# Side-chain edits in a nanobody modelled against a DUF3850 domain-containing protein

The chosen site on this DUF3850 domain-containing protein posed a problem of mixed chemistry. Its largely helical surface set aromatic and aliphatic side chains among acidic and basic ones, so a binder had to cover nonpolar patches without stranding nearby charges. All structures and effects reported here came from a predictive model's assessment of the interface, not from measurement.

Target sequence: MNLIDKLGGYDVVKAKSESDILYGEKIYLKRALLEYRRQNEIYEIGDLVVFKEEYSKDSVIHKIDSLRAGTKCLRHATDEEIEKGG

Starting nanobody sequence: QVQLVESGGGLVQTGDSLRLSCAASGRTFSTKDVGWFRQAPGKERELVAAISSDGGREYYADFAKGRFTISRDNAKNMLYLRMSSLKPEDTAVYYCAALRKEYGGGVFEMSFYWGQGTQVTVSS

Predicted starting complex, target first:
């Protein structure tokens, strides 16, 4: 999904999502940013993640609060996992 | 809880105008930011236009500017999208959406109440 490219690139969209715009537009742009991170295996503080299945057998959702330990063992939680609580 | 029902879609020709309507159930429509999304086959759902609860702020996607007008009538619980100068690339299912402020989760689709959609087809 390259919606971010259509909207002017990741940094342009991120800046717009943090500006004074309608809340529904913020949510829409933040979704586009998240889909980009999911597709490119990029992680930011605040992202919802789970351990990859080869490292853990459960799907307990964690929220990233630091990137110092790396993200090798992680993947983004899917919408389905978030909806179900993990 | 709010139910949203879109109407006004149809088959039109390039250059035509069309007015979409969205009827909302429930007393809380006037407290919600609302908007229109569209989804063409094989594409992601994209934001078309949005309007604040009091009507004071509007947003239009670049493709909609100058051609589409969003409006709301809080007394009648109605949301409208007037589309003019329609093009084949405007062909899509159009969805009415209302912001679900109480939802604090991270799932985009759960951030809104959605209608079932109305098909707009613009022939060349």
């Amino acid at each position: 999904m390259n919606l971010i490219d259509k909207l002017g690139g990741y940094d342009v969209v991120k800046a717009k999502s943090e500006s004074d715009i309608l809340y529904g537009e913020k949510i829409y742009l933040k979704r586009a940013l998240l889909e980009y991170r999911r597709q490119n295996e990029i992680y930011e503080i605040g992202d919802l993640v789970v351990f990859k299945e080869e490292y853990s057998k459960d799907s307990v959702i964690h929220k990233i609060d630091s990137l110092r330990a790396g993200t090798k063992c992680l993947r983004h939680a899917t919408d389905e996992e978030i909806e179900k609580g993990g | 809880q709010v139910q949203l029902v879109e109407s006004g879609g149809g088959l039109v020709q390039t250059g035509d105008s069309l007015r979409l309507s969205c009827a909302a159930s429930g007393r809380t429509f006037s407290t919600k930011d609302v908007g229109w999304f569209r989804q063409a086959p094989g594409k992601e759902r994209e934001l078309v236009a949005a309007i604040s609860s009091d009507g004071g702020r509007e947003y239009y996607a670049d493709f909609a500017k100058g051609r589409f007008t969003i409006s709301r009538d809080n007394a009648k619980n109605m949301l409208y999208l007037r589309m003019s100068s329609l093009k084949p690339e405007d062909t899509a299912v159009y969805y009415c959406a209302a912001l679900r402020k109480e939802y604090g989760g991270g799932v985009f689709e759960m951030s809104f109440y959605w209608g079932q959609g109305t098909q707009v087809t613009v022939s060349s």

Residues were numbered sequentially along each chain, not by an antibody convention. Every edit was made in the binder, and each variant was built on and compared with the current lead, initially the starting nanobody.

## 1. p.Asp33Met/p.Phe108Pro

When p.Asp33Met/p.Phe108Pro was introduced, the complex was predicted to be far weaker. Binder Asp33 in CDR1 had only grazed target Leu22 and Tyr23, whereas Phe108 in CDR3 had rested against target Ile27, Tyr28 and Arg31. The variant could not be placed reliably. Trading a broad aromatic ring for backbone-constraining proline was a plausible cause, although neither edit was isolated.

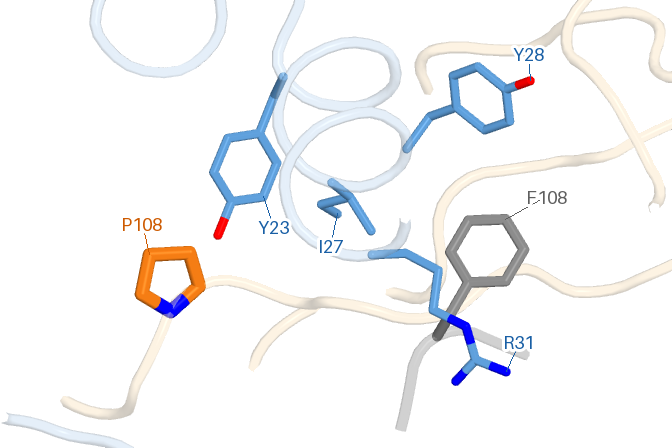
The p.Phe108Pro edit, overlaid on the earlier pose near target Ile27, Tyr28 and Arg31, with the old side chain gray, the new one orange and target residues blue. Only one of the repeated predictions is pictured each time, with dashes for its possible hydrogen bonds; the text counts only contacts that most of the models share.

## 2. p.Tyr59Val

With p.Tyr59Val in the current lead, predicted binding held roughly steady. Binder Tyr59 in CDR2 had lain against target Glu25; valine kept that contact and also met target Leu22. The aromatic ring and hydroxyl thus seemed dispensable, but the edit was not carried forward.

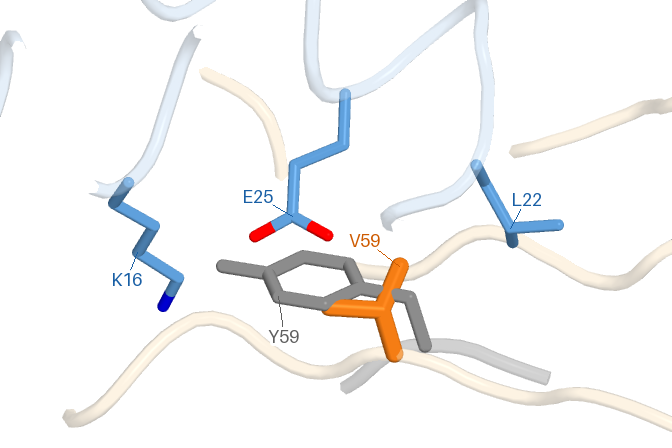
The p.Tyr59Val edit beside target Lys16, Leu22 and Glu25.

## 3. p.Val107Asn/p.Glu109Asp

The pair p.Val107Asn/p.Glu109Asp appeared strongly unfavorable to predicted binding. In CDR3, Val107 had contacted target Asp79 and Ile82, while Glu109 had formed a salt bridge with target Arg31 despite lying near target Asp79. No dependable pose emerged. Placing a polar amide against isoleucine, shortening the acid's reach, or both might have been responsible.

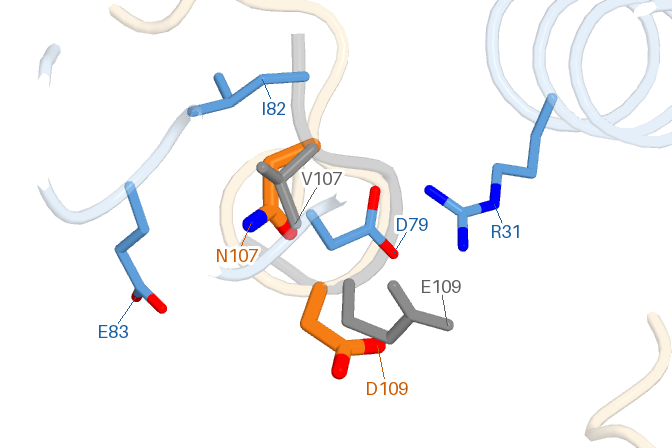
The p.Val107Asn/p.Glu109Asp edits with target Arg31, Asp79, Ile82 and Glu83.

## 4. p.Leu99Met

Introducing p.Leu99Met gave a tighter modelled complex. Binder Leu99 in CDR3 had touched target Tyr23, and methionine reached target Gly24 as well, perhaps because its unbranched chain followed the surface more easily. Binder Lys101 also gained contact with target Tyr23. However, framework Leu47 lost a backbone hydrogen bond to target Tyr28, and binder Ser111 loosened from target Ile27. This variant became the current lead.

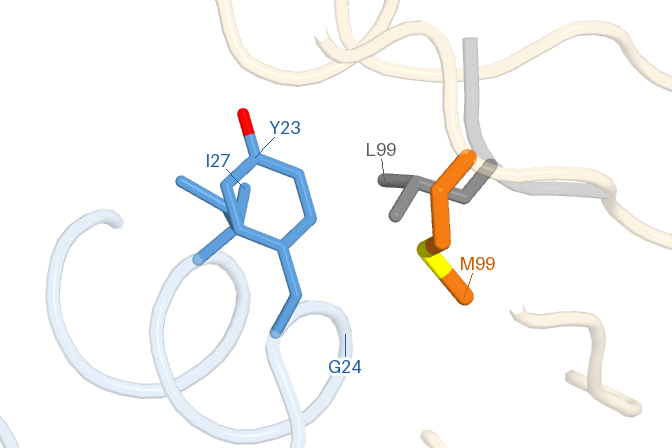
The p.Leu99Met edit near target Tyr23, Gly24 and Ile27.

## 5. p.Lys101Val

When p.Lys101Val entered the current lead, predicted binding declined sharply. Binder Lys101 in CDR3 had leaned on target Tyr23, and the valine variant had no trustworthy placement. Lysine's long methylene chain can lie along an aromatic ring, a role that short, branched valine may have been unable to fill.

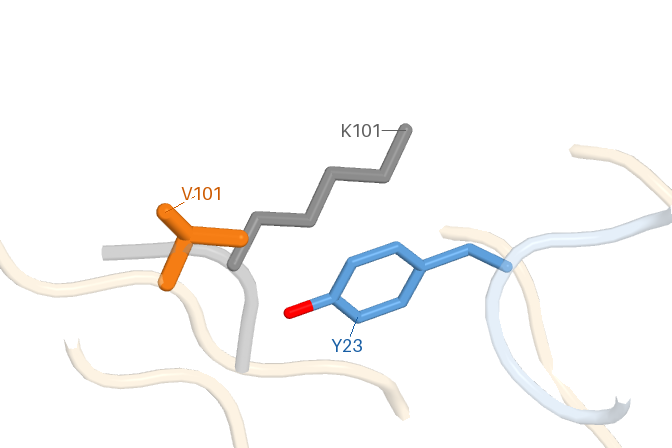
The p.Lys101Val edit, overlaid on the earlier pose beside target Tyr23.

## 6. p.Phe108Tyr

The edit p.Phe108Tyr seemed highly detrimental to modelled binding. Binder Phe108 had sat against target Ile27, Tyr28 and Arg31, and adding just a hydroxyl left the pose uncertain. This suggested that the ring's surroundings offered little room, or no hydrogen-bond partner, for a polar tip.

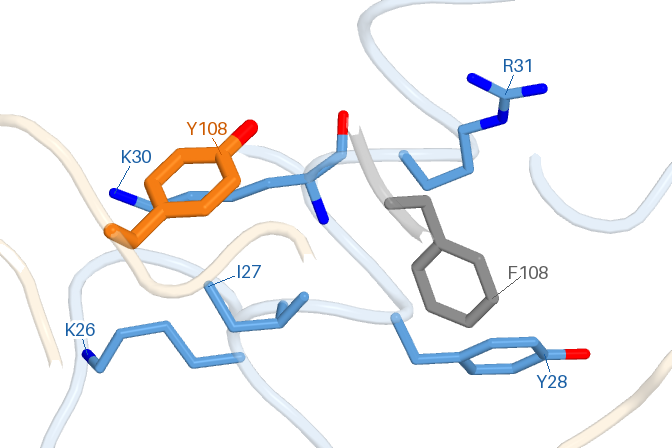
The p.Phe108Tyr edit, overlaid on the earlier pose among target Lys26, Ile27, Tyr28, Lys30 and Arg31.

## 7. p.Met99Phe/p.Glu109Gly

With p.Met99Phe/p.Glu109Gly, the computed complex was much weaker. Binder Met99 had covered target Tyr23 and Gly24, while binder Glu109 no longer made a steady target contact in the current lead. The variant was not docked with any certainty. A rigid ring might have crowded position 99, or glycine might have made CDR3 too flexible.

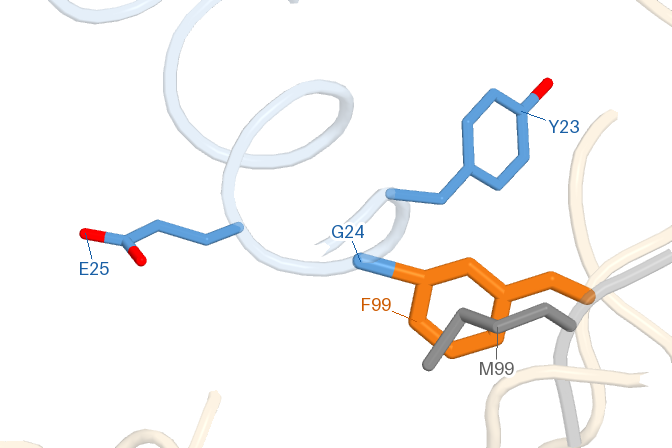
The p.Met99Phe edit near target Tyr23, Gly24 and Glu25.

## 8. p.Arg100Leu/p.Phe108Gln

After p.Arg100Leu/p.Phe108Gln was introduced, predicted binding fell steeply, and no reliable pose remained. Binder Arg100 in CDR3 had merely brushed target Tyr23, whereas Phe108 had engaged target Ile27, Tyr28 and Arg31. Replacing that ring with a polar amide was the likelier cause given variant 6, though the leucine could have contributed.

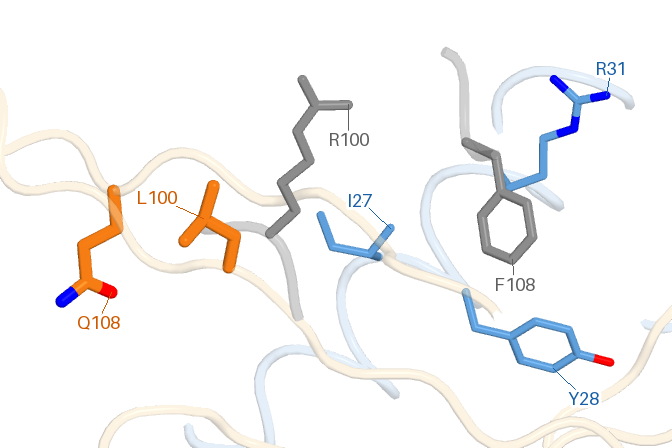
The p.Arg100Leu/p.Phe108Gln edits, overlaid on the earlier pose with target Ile27, Tyr28 and Arg31.

## 9. p.Asp33Met/p.Tyr59Arg

The combination p.Asp33Met/p.Tyr59Arg looked very unfavorable to predicted binding. Binder Asp33 had skimmed target Leu22 and Tyr23, and binder Tyr59 had contacted target Glu25. Arginine could in principle have paired with that glutamate, but the model settled on no clear arrangement. Methionine at position 33 had also featured in variant 1, making it a suspect without establishing its role.

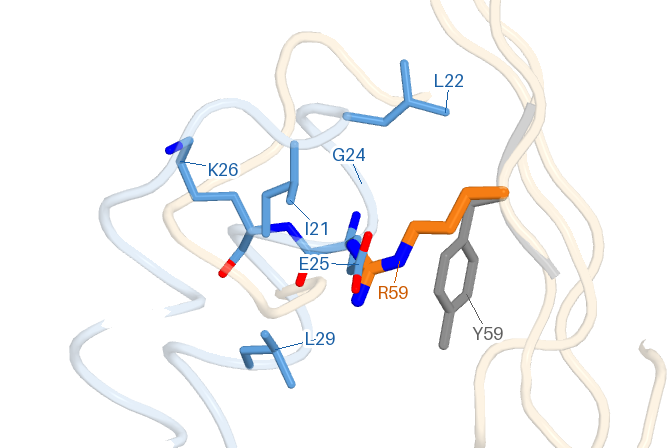
The p.Tyr59Arg edit, overlaid on the earlier pose near target Leu22, Glu25 and Lys26.

## 10. p.Asp33Glu/p.Glu58Ile

When p.Asp33Glu/p.Glu58Ile was introduced, the complex was predicted to be tighter. Where binder Asp33 had made only glancing contact, Glu33 nestled against target Leu22 and Tyr23 and hydrogen-bonded to the backbone of target Tyr23 and Gly24. The extra methylene apparently brought the carboxylate within reach of those amides. Position 58 in CDR2 only grazed target Leu22 before and after, although its contribution could not be excluded. Both edits were carried into the current lead.

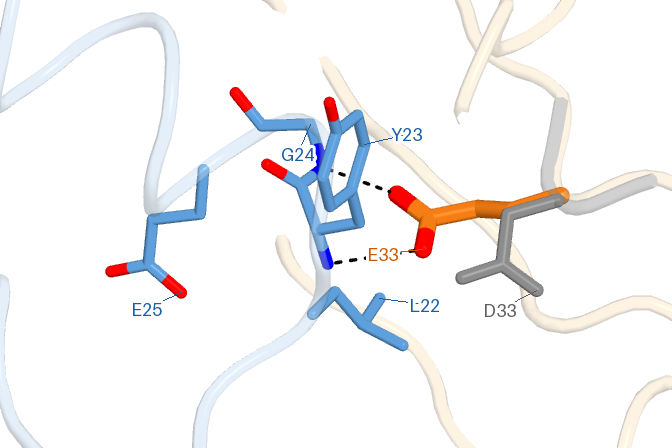
The p.Asp33Glu edit with target Leu22, Tyr23, Gly24 and Glu25.

## 11. p.Ser52Arg/p.Tyr103Leu

With p.Ser52Arg/p.Tyr103Leu in the current lead, modelled binding declined greatly. In CDR2, Arg52 pressed against target Leu22, which serine had hardly reached. In CDR3, Leu103 met target Tyr23, whereas tyrosine had made no steady contact. Binder Lys101, however, lost its hold on target Tyr23. The new contacts may therefore have displaced a more useful one.

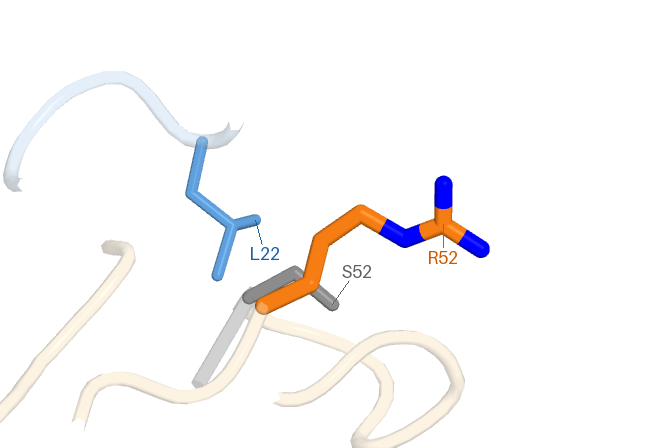
The p.Ser52Arg edit beside target Leu22.

## 12. p.Arg57Ser/p.Ser111Gly

The pair p.Arg57Ser/p.Ser111Gly seemed severely unfavorable to computed binding. Binder Arg57 in CDR2 had formed a salt bridge with target Asp20, hydrogen-bonded to its backbone and touched target Leu22; serine kept only the leucine contact. Position 111 in CDR3 exchanged a faint contact with target Ile27 for one with target Tyr23. The lost polar bonds were not necessarily the cause, since serine also offered little nonpolar surface and glycine could have loosened CDR3.

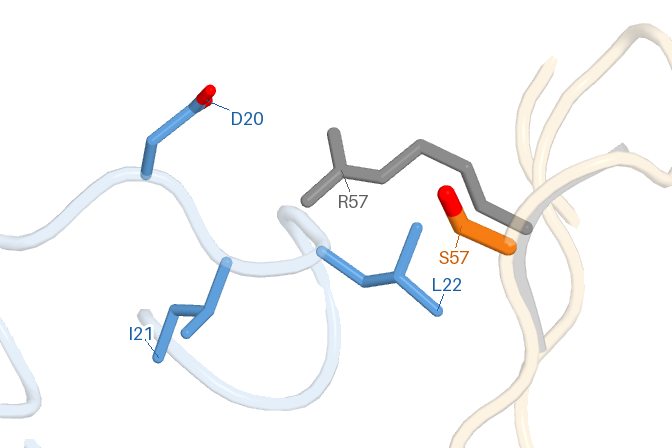
The p.Arg57Ser edit near target Asp20, Ile21 and Leu22.

## 13. p.Glu33Ile

Introducing p.Glu33Ile made the predicted complex far weaker, with no credible pose. Binder Glu33 had contacted target Leu22 and Tyr23 and bonded to the backbone of target Tyr23 and Gly24. An isoleucine side chain cannot accept hydrogen bonds, so this single edit suggested that nonpolar contact could not replace the carboxylate.

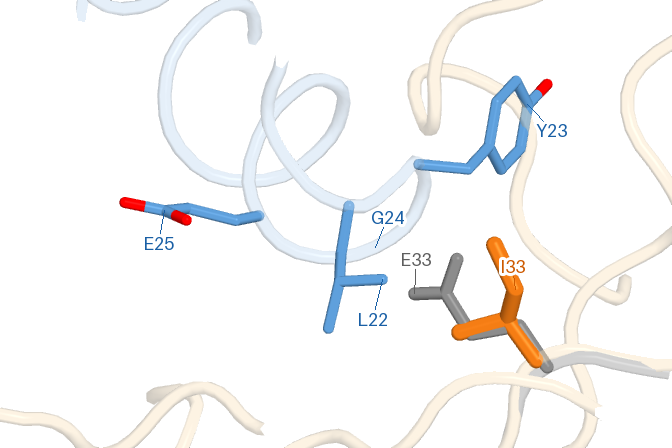
The p.Glu33Ile edit, overlaid on the earlier pose with target Leu22, Tyr23, Gly24 and Glu25.

## 14. p.Met99Arg

When p.Met99Arg was placed in the current lead, predicted binding was essentially unchanged. Arginine retained methionine's contact with target Tyr23 but not with target Gly24. Binder Lys101 left target Tyr23, and framework Glu44 approached the like-charged target Glu35. A flexible chain at position 99 apparently sufficed even with a charged end. The edit was not retained.

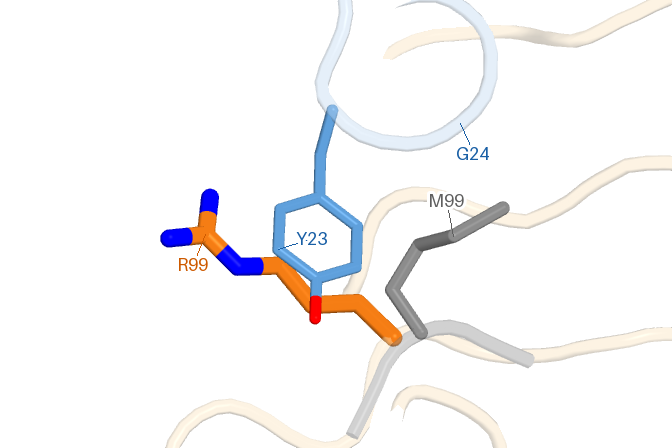
The p.Met99Arg edit beside target Tyr23 and Gly24.

## 15. p.Ile58Leu/p.Ser111Arg

The edits p.Ile58Leu/p.Ser111Arg appeared markedly unfavorable to modelled binding. Binder Ile58 and Ser111 had only skirted target Leu22 and Ile27, respectively, and the variant's placement was unresolved. Such light contacts did not explain the loss, though arginine might have been too bulky for position 111.

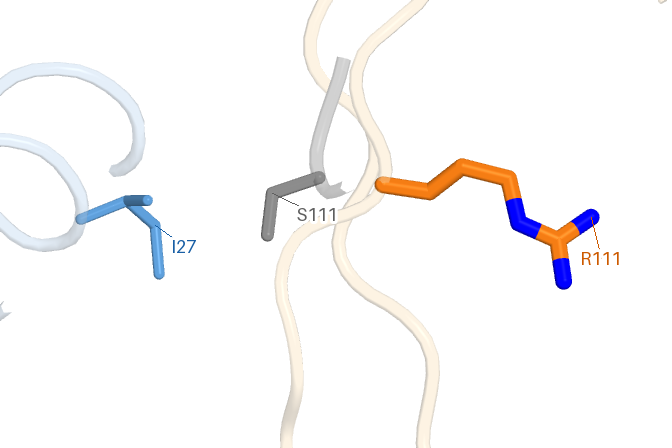
The p.Ser111Arg edit, overlaid on the earlier pose beside target Ile27.

## 16. p.Glu33Ile/p.Arg100Gln

With p.Glu33Ile/p.Arg100Gln, the computed complex was much weaker and could not be positioned reliably. The variant removed the carboxylate that had bonded to the backbone of target Tyr23 and Gly24, and replaced an arginine that scarcely met target Tyr23. Because p.Glu33Ile alone had caused a large predicted loss, little could be learned about glutamine at position 100.

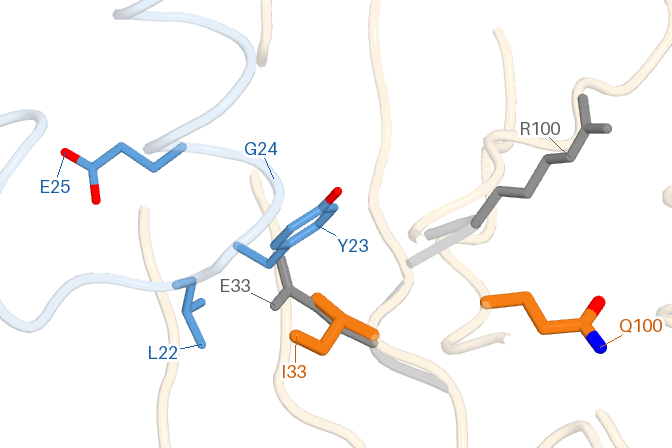
The p.Glu33Ile/p.Arg100Gln edits, overlaid on the earlier pose near target Leu22, Tyr23, Gly24 and Glu25.

## 17. p.Tyr59Leu/p.Tyr103Ser

When p.Tyr59Leu/p.Tyr103Ser entered the current lead, predicted binding dropped sharply, leaving the pose in doubt. Binder Tyr59 had contacted target Glu25, while binder Tyr103 had no steady partner on the target. With valine tolerated at position 59 earlier, these contacts offered no clear explanation. Tyr103, also replaced in variant 11, might have supported the shape of CDR3.

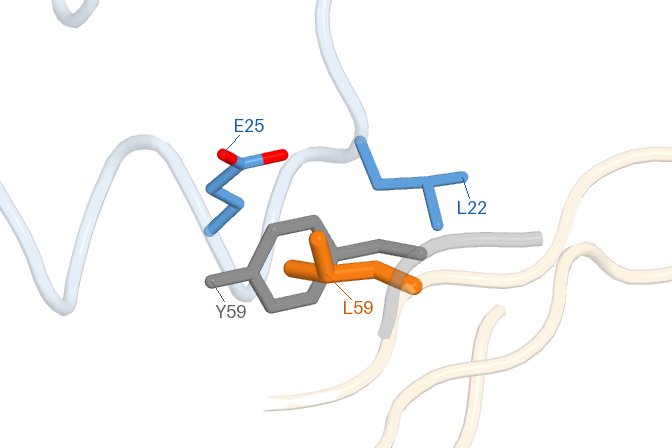
The p.Tyr59Leu edit beside target Leu22 and Glu25.

## 18. p.Arg57Val/p.Met99Glu

The pair p.Arg57Val/p.Met99Glu seemed favorable to predicted binding. Binder Val57 kept arginine's contact with target Leu22 but gave up both polar bonds to target Asp20. Binder Glu99 kept methionine's contact with target Tyr23 but not with target Gly24. Binder Arg100 gained a backbone hydrogen bond to target Tyr23, while framework Glu44 came near the like-charged target Glu35. Valine may have suited the nonpolar leucine, and the new bond may have steadied CDR3, but neither edit could be credited alone. Both were carried forward.

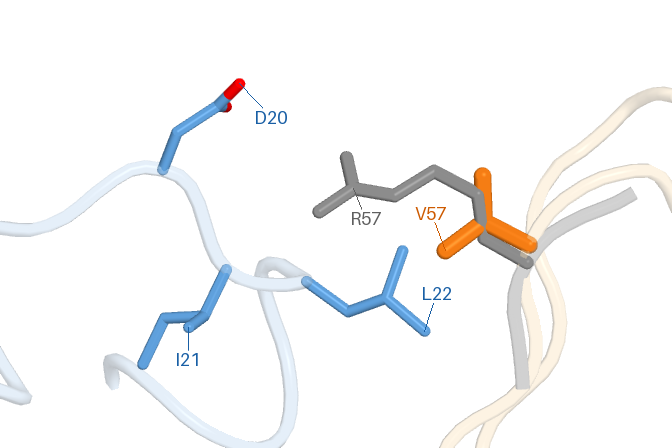
The p.Arg57Val edit near target Asp20, Ile21 and Leu22.

## Final design

Variant 18 was the best design overall, differing from the start by p.Asp33Glu/p.Arg57Val/p.Glu58Ile/p.Leu99Glu. It was predicted to bind far better than the starting nanobody, and its interface was modelled with moderate confidence.

Final nanobody sequence: QVQLVESGGGLVQTGDSLRLSCAASGRTFSTKEVGWFRQAPGKERELVAAISSDGGVIYYADFAKGRFTISRDNAKNMLYLRMSSLKPEDTAVYYCAAERKEYGGGVFEMSFYWGQGTQVTVSS

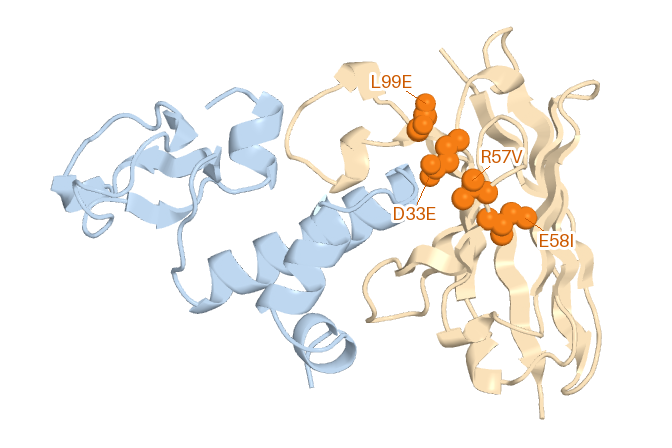
The whole final complex, with the target pale blue, the binder pale orange and side chains differing from the start shown as orange spheres.

## What the predictions favored at this site

Around target Leu22, Tyr23 and Gly24, the predictions favored a binder with glutamate at position 33 to reach the target backbone and lysine at 101 to lie against the tyrosine. Position 99 accepted long, unbranched side chains whether neutral, basic or, alongside Val57, acidic. In that last combination, the salt bridge to target Asp20 was dispensable.

Against target Ile27, Tyr28 and Arg31, they favored phenylalanine at binder position 108. The final model also placed binder Phe112 against target Tyr23, Gly24 and Ile27, binder Leu47 against target Glu25 and Tyr28, and binder Glu44 in a salt bridge with target Arg31. Binder Val107 and Met110 covered target Asp79, Ile82 and Glu83. None of these supporting positions was edited alone.

The clearest substitutions to avoid were isoleucine at binder position 33, valine at 101 and tyrosine at 108. Paired edits also argued, less directly, for keeping binder Tyr103 and Ser111 and against adding glycine to CDR3. Additional contacts did not by themselves improve predicted binding.